Designing a small binder for a sensory box protein

This site poses a mixed chemical problem: its exposed backbone groups need hydrogen-bond partners, while the nonpolar side chains between them need to be covered. The target is a sensory box protein from Pseudomonadota, possibly a single domain of it, and the binder is a 79-residue miniprotein.

Target sequence: MRWQHPEKGLIAPATFIPIAEESGLISAIDRWVMEQACRQAREWLLQGRPLGFIAVNISSRLFGLGELDLQVATTLADSGLDARYLELEITESAVMQDPDAALELLQRLRALGVHLAIDDFGTGYSSLQRLKRMNVHKLKIDQGFVRGLPEDREDAAITRSVISLAHNLGLQVVAEGIEAIDQAAFLLAHDCDFGQGYGFARPLPAADIDWRPSELDYGQKSHSARR

Starting binder: DDDDAPIPVQLIFPFSAVRELMKELEDSGDDDDDDSEEDYEDLIRRAMENWKSQGDDPPLHFDFNPDDPDFAKLFNADQ

The predicted pose of the binder on its target:
């Protein structure tokens, strides 16, 4: 079944762009996703939902163009979303393509008021000094390390080290790809701050989010109050 | 009704919610015999329920369009 354009105009560029323009298509998808995220977050806030933040993955291609701060500023202005609700997730490898240019861009993004997370941390060679200079808010532990928890001794040691490093720098940690209870238990026991993966929730359309989940079926709060 | 975005979102769950529940169980003195050794999934589920049932609902955090096979399918759904 073909994905249908919902009259928002954001799918139109991806629909008309041939797949042969792979790098340009990836950047357009990332811009479109960011625009949709900001719009969705703004709608939730206008509905009175208790949103903390919404995180968006930024491709190395979009980050490497060096104008992401201008695109983010435009997207925030167009949506009306306060920057504090937007978190940008940028891979360690994207930063390492041109570290000095990356640090400058990260500073400009911070100046907009958005939050920053380094994604796939532990798969690159960032120095401690460089990590401190990035002045980000969170590190995300790659699912490749989480998958081995708790039995793989090297993955466990790396995970503990990343959590400790992050906390010593005043950063929070998100662990990705949690699928099993013993993985979550390990992360909890070692002071991980957030978890993400099928063990907590599968991805759902924004319209299906239950902001007040009930016991077995996150849509049944009204039924439990049947008196 | 013409603005539904079908892009999925995924909850980013705070482990602090589990720690708060565990503190409550410790303070009651029942934690020694309880499910923390047998049913960790139940503790996480109970923490999610407690976290959302606190009077002023705590903030929820979401990853927008995570590495989601459904989005990749949408993009590759030219049939």
């Amino acid at each position: 079944m073909r994905w249908q354009h919902p009259e928002k105009g954001l799918i139109a560029p991806a629909t008309f762009i041939p797949i042969a323009e792979e790098s340009g298509l990836i950047s357009a998808i990332d811009r479109w996703v960011m625009e949709q995220a900001c719009r969705q977050a703004r709608e939730w806030l206008l509905q009175g939902r208790p949103l903390g933040f919404i995180a968006v993955n930024i491709s190395s291609r979009l980050f490497g163009l060096g104008e992401l701060d201008l695109q983010v500023a435009t997207t925030l202005a167009d949506s009306g979303l306060d920057a504090r609700y937007l978190e940008l997730e940028i891979t360690e490898s994207a930063v390492m393509q041109d570290p000095d240019a990356a640090l400058e861009l990260l500073q400009r993004l911070r100046a907009l008021g958005v939050h920053l997370a380094i994604d796939d941390f532990g798969t690159g060679y960032s120095s401690l000094q460089r990590l401190k200079r990035m002045n980000v808010h969170k590190l995300k532990i790659d699912q490749g390390f989480v998958r081995g928890l708790p039995e793989d001794r090297e993955d466990a040691a790396i995970t503990r080290s990343v959590i400790s490093l992050a906390h010593n720098l005043g950063l929070q940690v998100v662990a990705e790809g949690i699928e099993a209870i013993d993985q979550a238990a390990f992360l909890l026991a070692h002071d991980c701050d957030f978890g993400q993966g099928y063990g907590f929730a599968r991805p759902l359309p924004a319209a299906d989010i239950d902001w007040r989940p009930s016991e077995l079926d996150y849509g049944q709060k009204s039924h439990s109050a049947r008196r | 009704d013409d603005d539904d975005a079908p892009i999925p979102v995924q909850l980013i769950f705070p482990f602090s919610a589990v720690r708060e529940l565990m503190k409550e169980l410790e303070d009651s003195g029942d934690d020694d015999d309880d499910d923390s050794e047998e049913d960790y999934e139940d503790l996480i589920r109970r923490a999610m329920e407690n976290w959302k049932s606190q009077g002023d609902d705590p903030p929820l955090h979401f990853d927008f369009n995570p590495d989601d096979p459904d989005f990749a399918k949408l993009f590759n759904a030219d049939q």

All structures here are predictions, and every verdict on binding comes from scoring those modelled interfaces rather than from measurement.

At the start, the binder's first strand pairs with the backbone of target Leu204 and Gly195, its second strand runs along target Pro50 to Ala55, and two helices lean on the target helix bearing Ile181 and Leu188. Each round is compared with the reference, the best design so far. Substituted residues always belong to the binder, and the residues they contact belong to the target.

Round 1 puts histidine in place of Phe15 and phenylalanine in place of Ile44, and ranks far worse. No reliable complex emerges. In the reference, Phe15 nestles among target Leu187, Leu188 and Phe194, and Ile44 meets Ile181 and Ala184. A polar ring may suit that greasy pocket poorly, or the larger residue at 44 may crowd the helix.

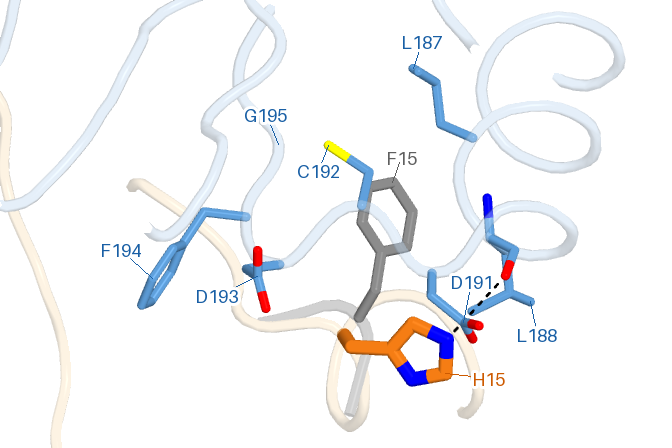
Histidine in place of Phe15 near target Leu187, Leu188 and Phe194, with the old side chain gray, the new one orange and target residues blue. Only one of the repeated predictions is pictured each time, with dashes for its possible hydrogen bonds; some don't hold up in repeat predictions, and the text doesn't count them.

With tryptophan in place of Phe13, glutamine in place of Pro59 and aspartate in place of Gln79, round 2 is expected to reduce affinity sharply. The binder cannot be placed with confidence. Of the three original residues, only Phe13 is well engaged, bonding to the backbone of target Gly195 and resting on Phe200, so the bulkier indole is a plausible but unproven cause.

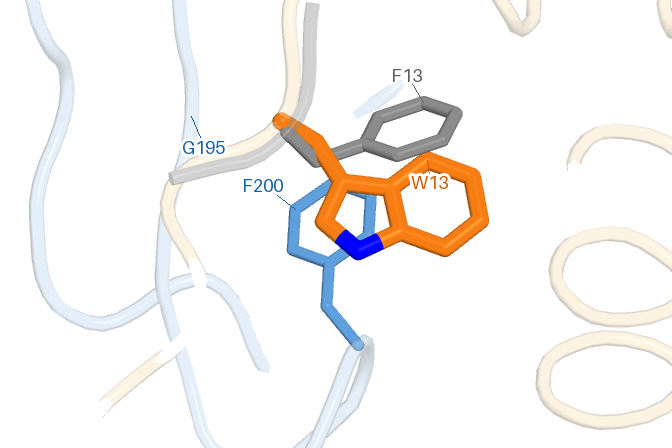
Tryptophan in place of Phe13, with target Gly195 and Phe200.

Round 3 tries glutamine in place of Asp4, lysine in place of Leu60 and leucine in place of Phe75, and ranks about the same. Lys60 keeps the backbone bonds to target Pro50 and Gly52 and still lies against Trp211, presumably using its aliphatic stem as leucine would. The other two positions are hardly engaged.

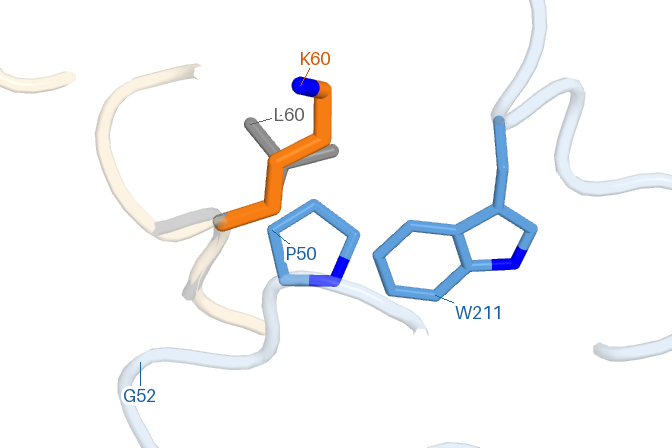
Lysine in place of Leu60, with target Pro50, Gly52 and Trp211.

Tyrosine in place of Val9 and glutamine in place of Asp78, in round 4, leave expected affinity essentially unchanged. The tyrosine retains the backbone bond to target Leu204 and contact with Trp44, trading Ile209 for Gln40, Ile54 and Ala206. Binder Gln10 loses its hydrogen bond to target Gln196, so gains and losses may cancel. Position 78 stays clear of the target.

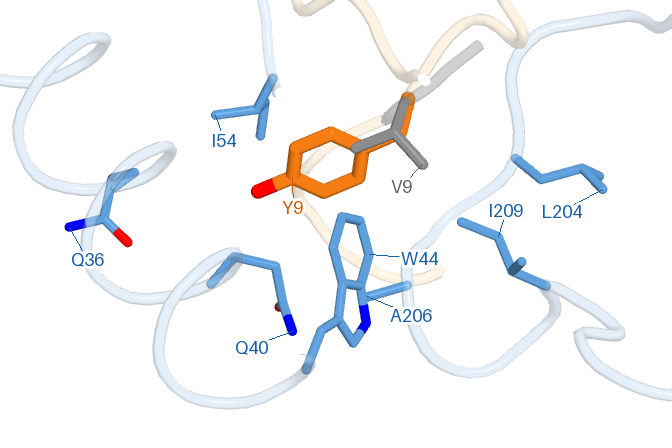
Tyrosine in place of Val9, with target Gln40, Trp44, Ile54 and Leu204.

Round 5 brings tryptophan in place of both Pro8 and Phe15, with valine in place of Phe64, and ranks worse. The pose shifts. Trp8 settles on target Pro203 to Pro205, and Trp15 stays in the pocket while reaching Ile178. Valine, however, keeps only Ile54 from the patch Phe64 covered, giving up Val33, Gln36, Ala37 and Gln40. That loss may outweigh what the indoles add.

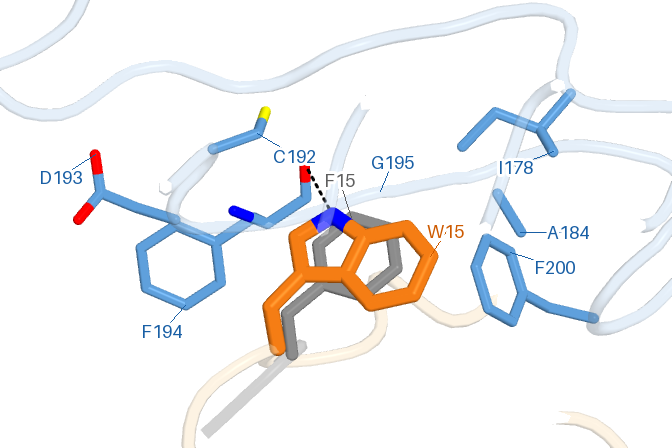
Tryptophan in place of Phe15, with target Ile178, Ala184, Phe194 and Phe200.

In round 6, isoleucine in place of Pro14, tyrosine in place of Ile44 and methionine in place of Phe62 are expected to reduce affinity greatly. The model finds no dependable arrangement. Pro14 normally touches target Phe194, and Phe62 fills the hydrophobic hollow of Trp44, Leu51, Ile209 and Trp211. Any of the three could be responsible, though an aromatic at 44 again accompanies a lost pose.

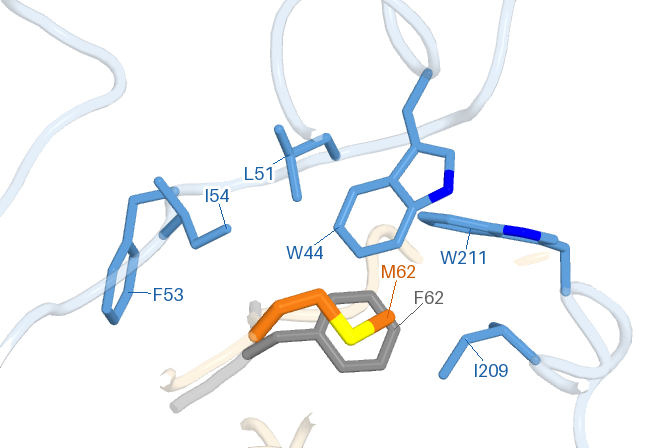
Methionine in place of Phe62, with target Trp44, Leu51, Ile209 and Trp211.

Round 7, with valine in place of both Pro6 and Pro8, ranks far worse. Docking again becomes uncertain. The old contacts do not explain this, since Pro6 has no lasting partner and Pro8 only grazes target Pro203 to Pro205. Removing both prolines may loosen the approach to the first strand.

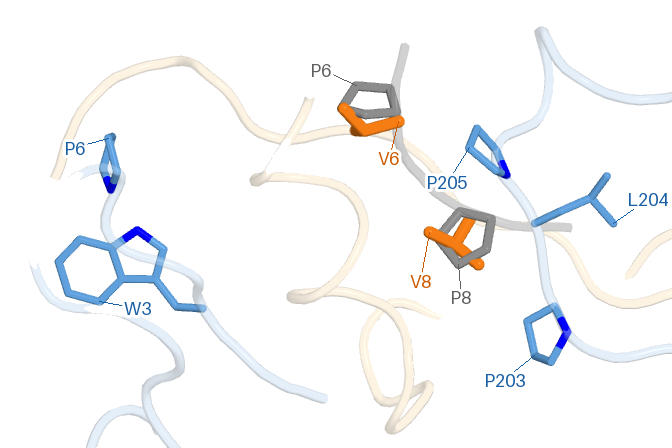
Valine in place of binder Pro6 and Pro8, with target Trp3, Pro6, Pro203, Leu204 and Pro205.

Methionine in place of Arg19 and leucine in place of Phe64 make up round 8, which is expected to reduce affinity. Arginine donates hydrogen bonds to the backbone of target Leu188 and Cys192, which methionine's side chain cannot do. In the shifted pose, Leu64 retains only Val33 and loses the backbone pairing with Ala55. Both losses could contribute.

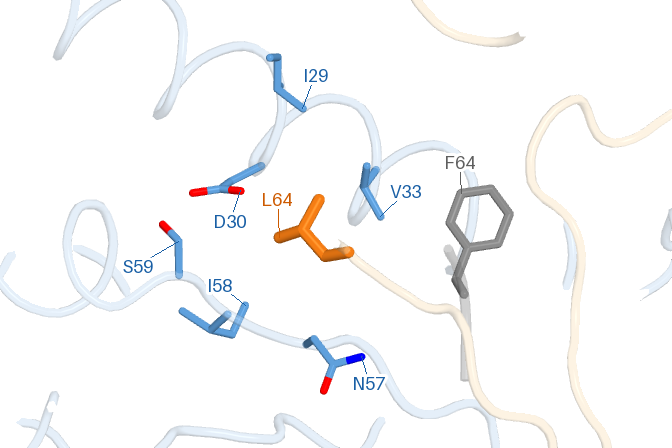
Leucine in place of Phe64, with the old binder laid onto the new pose near target Ile29, Val33 and Asn57.

Round 9 has threonine in place of Gln10, phenylalanine in place of Tyr40 and tryptophan in place of Leu74, and it ranks worse. The short threonine loses glutamine's hydrogen bonds to target Gln196 and the Ala201 backbone. As the binder moves, Phe40 leaves Ala185 and Leu188 for the stretch from Ile178 to Ala184, and Trp74 finds Pro203 to Pro205. The new packing apparently fails to compensate.

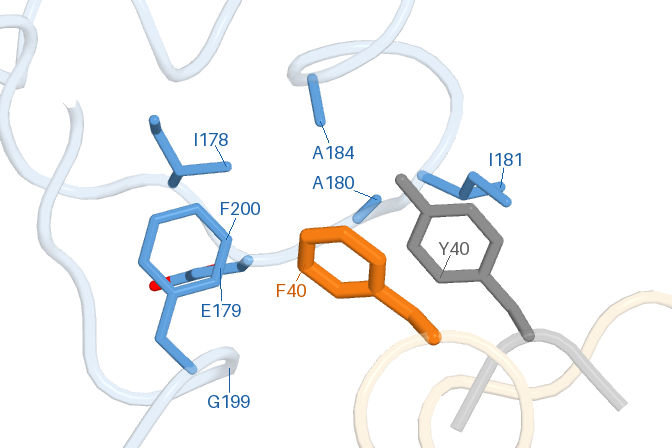
Phenylalanine in place of Tyr40, with the old binder laid onto the new pose near target Ile178, Ile181 and Ala184.

Round 10 uses valine in place of Ile44 and leucine in place of Gly55, and is expected to enhance affinity greatly. Both carry forward into a new reference. Val44 keeps target Ile181 and exchanges Ala184 for Ala185 and Leu188, while Leu55 merely brushes Pro50 and Trp211. A smaller residue may let the helices seat better, consistent with the aromatic results at 44, but neither substitution is tested alone.

The second strand also slides by two residues. Binder Leu60 now fills the Trp44 hollow that held Phe62, Phe62 moves to the Ala37, Gln40 and Ile54 patch, and Asp63 leaves its salt bridge with target Lys140.

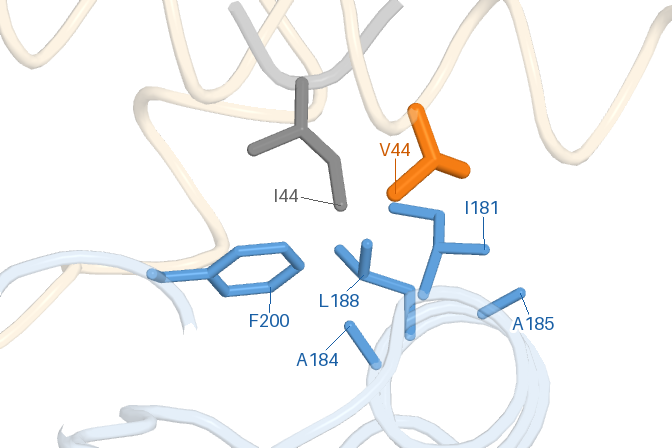
Valine in place of Ile44, with target Ile181, Ala184, Ala185 and Leu188.

Glycine in place of Gln54 and histidine in place of Asp63 rank far worse in round 11. Aspartate only skims target Tyr198 and Pro203, whereas histidine bonds to Asn57, Glu89 and Gln196. Those bonds come with a shifted pose in which binder Val44 loses Ala185. Position 54 remains marginal to the interface, but glycine could weaken its helix.

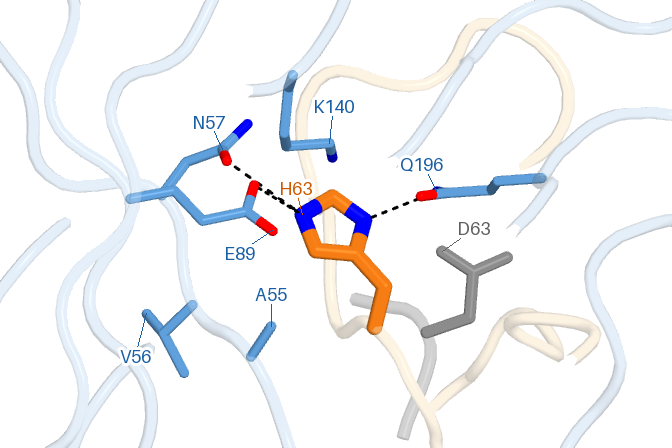
Histidine in place of Asp63, with the old binder laid onto the new pose near target Asn57, Glu89 and Gln196.

Round 12 combines valine in place of Ala5, glutamate in place of Asp63 and methionine in place of Phe75, and a large reduction in affinity is expected. The binder docks differently, leaving Glu63 loosely near target Arg2 and Trp32. Met75 keeps Leu25 but swaps Ile29 for Ala28, and Val5 has no stable partner. These modest contacts do not explain the rearrangement.

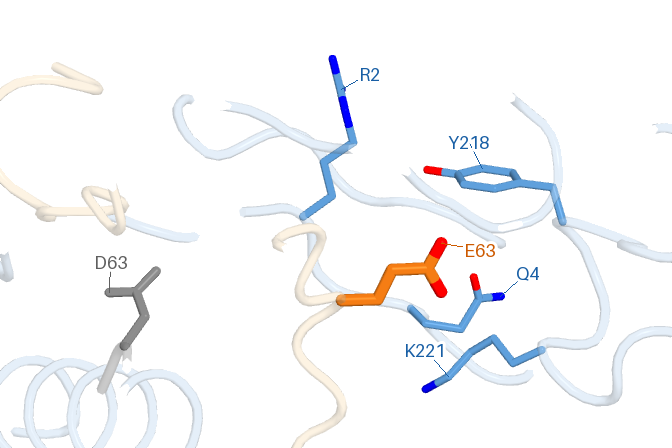
Glutamate in place of Asp63, with the old binder laid onto the new pose near target Arg2 and Gln4.

For round 13, arginine in place of Leu60 and glutamine in place of Phe62 rank far worse. No convincing complex forms. Lysine was tolerated at 60 before the strand slid, but both positions now sit against target Trp44 and its nonpolar neighbours, where burying charged or polar groups is probably costly.

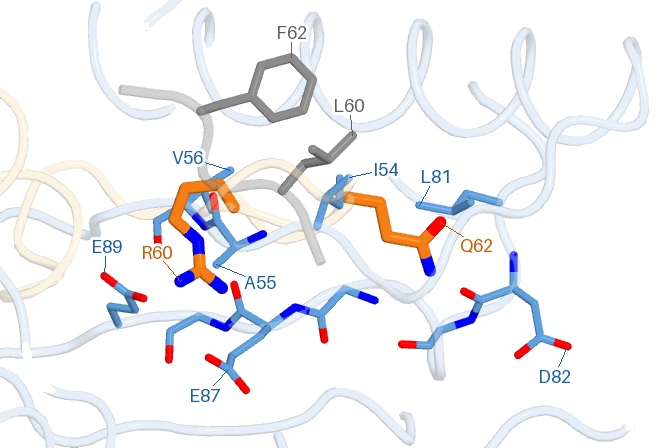
Arginine in place of Leu60 and glutamine in place of Phe62, laid onto the earlier pose near target Ile54, Ala55 and Val56.

Round 14 introduces arginine in place of both Asp4 and Glu41, plus leucine in place of Ile12, and is expected to reduce affinity markedly. Arg41 forms a salt bridge with target Asp182 but leaves Ile181, and Arg4 stays free. Leu12 adds Phe53 and Val174 to its partners Phe194 and Gln196. Meanwhile binder Leu11 and Phe13 lose target Ala201, suggesting that the first strand is displaced.

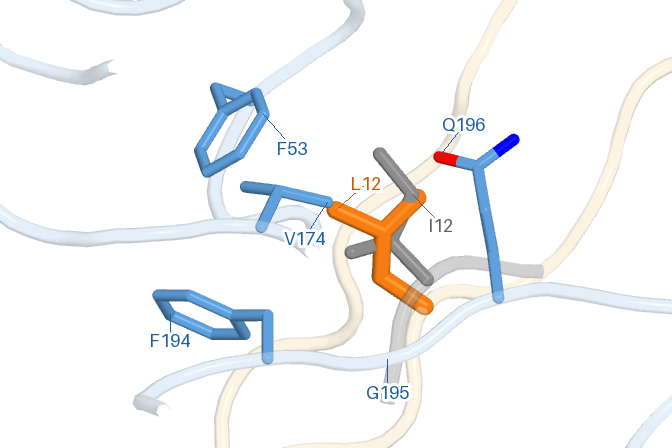
Leucine in place of Ile12, with target Phe53, Val174, Phe194 and Gln196.

With tyrosine in place of Ile12, methionine in place of Ser53 and isoleucine in place of Leu74, round 15 ranks far worse. Tyr12 also reaches target Phe53 and Val174 and bonds to Glu89, while the other two scarcely engage. The shift brings binder Glu41 close to the like charge of target Asp182. Both replacements of Ile12 accompany large setbacks, hinting that its beta-branched shape suits this strand.

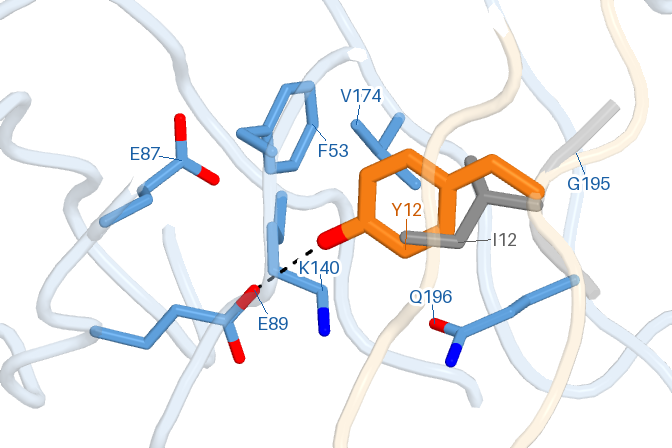
Tyrosine in place of Ile12, with target Phe53, Glu89, Val174 and Gln196.

Round 16 places leucine in place of Phe62, valine in place of Phe64 and arginine in place of Leu74, and ranks worse. The strand appears to slip back: Leu62 returns to target Trp44 and Ile209, and Val64 moves from Val33 to Ala37 and Ile54. Arg74 picks up Trp32, but the smaller side chains probably cover the strand's hydrophobic surroundings less well.

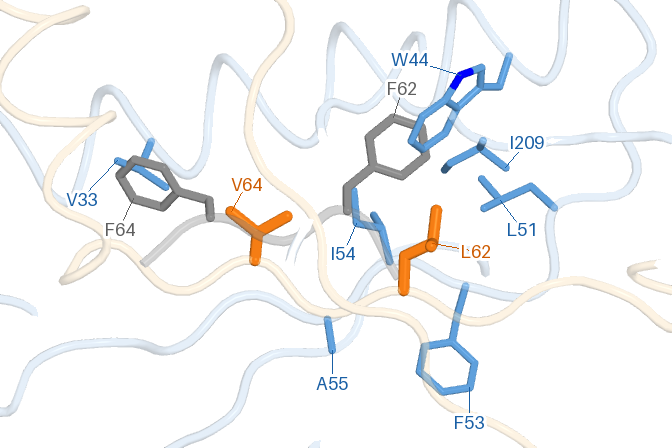
Leucine in place of Phe62 and valine in place of Phe64, with the old binder laid onto the new pose near target Val33, Trp44 and Ile54.

In round 17, valine in place of Pro8, arginine in place of Ser53 and valine in place of Phe71 are expected to enhance affinity, and all three are kept. Val8 rests against target Pro203 and Leu204, which proline only skirted, and binder Gln10 trades its Ala201 bond for one to Gln196. Arg53 has no steady partner, and position 71 lets go of Trp3. Valine's liking for strands may help, and its success alongside an intact binder Pro6 suggests that round 7 suffered from losing that proline, or both together.

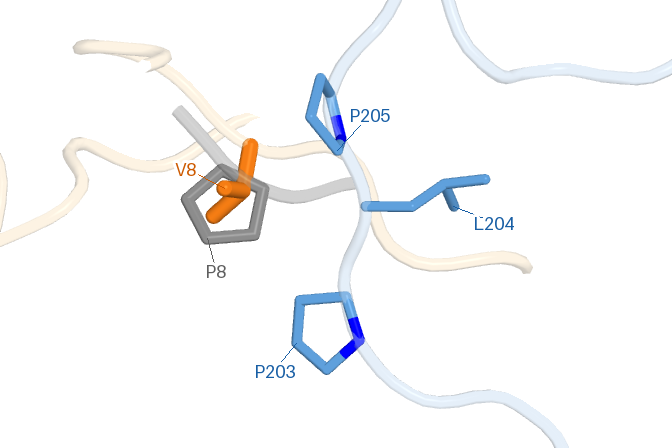
Valine in place of Pro8, with target Pro203, Leu204 and Pro205.

This design is the best overall. Carrying Val8, Val44, Arg53, Leu55 and Val71, it ranks far better than the start and has a confidently predicted interface.

Final binder: DDDDAPIVVQLIFPFSAVRELMKELEDSGDDDDDDSEEDYEDLVRRAMENWKRQLDDPPLHFDFNPDDPDVAKLFNADQ

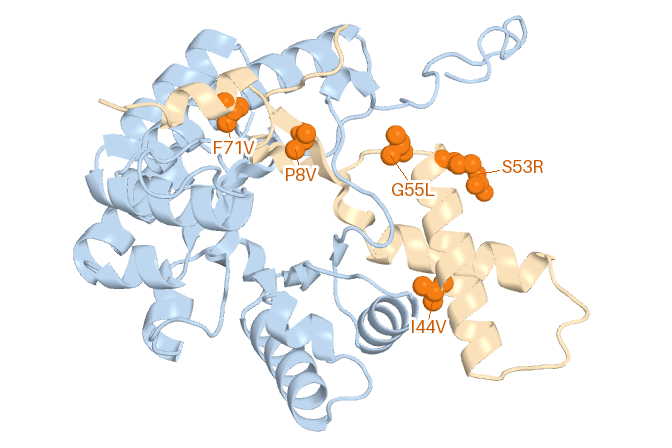
The final complex, with the target pale blue, the binder pale orange and side chains that differ from the start as orange spheres.

The predictions favor a binder that pairs strands with the target's backbone and covers the adjacent nonpolar surface with well-sized side chains. On the first strand and following helix, they favor binder Val8 against target Pro203, Ile12 against Phe194, Phe13 against Phe200 and Phe15 beside Leu188, with Gln10 and Arg19 supplying hydrogen bonds. Position 44 seems to want a small aliphatic residue against target Ile181 and Leu188. The second strand does best with Leu60 and Phe62 around target Trp44, Phe64 beyond them and Asp63 retained.

Since substitutions came in groups, the cautions are inferences: avoid aromatics at 44, polar groups in the hydrophobic pockets, smaller residues at 62 and 64, and removing both Pro6 and Pro8. An added hydrogen bond or salt bridge is no promise of higher predicted affinity when it comes with a displaced binder.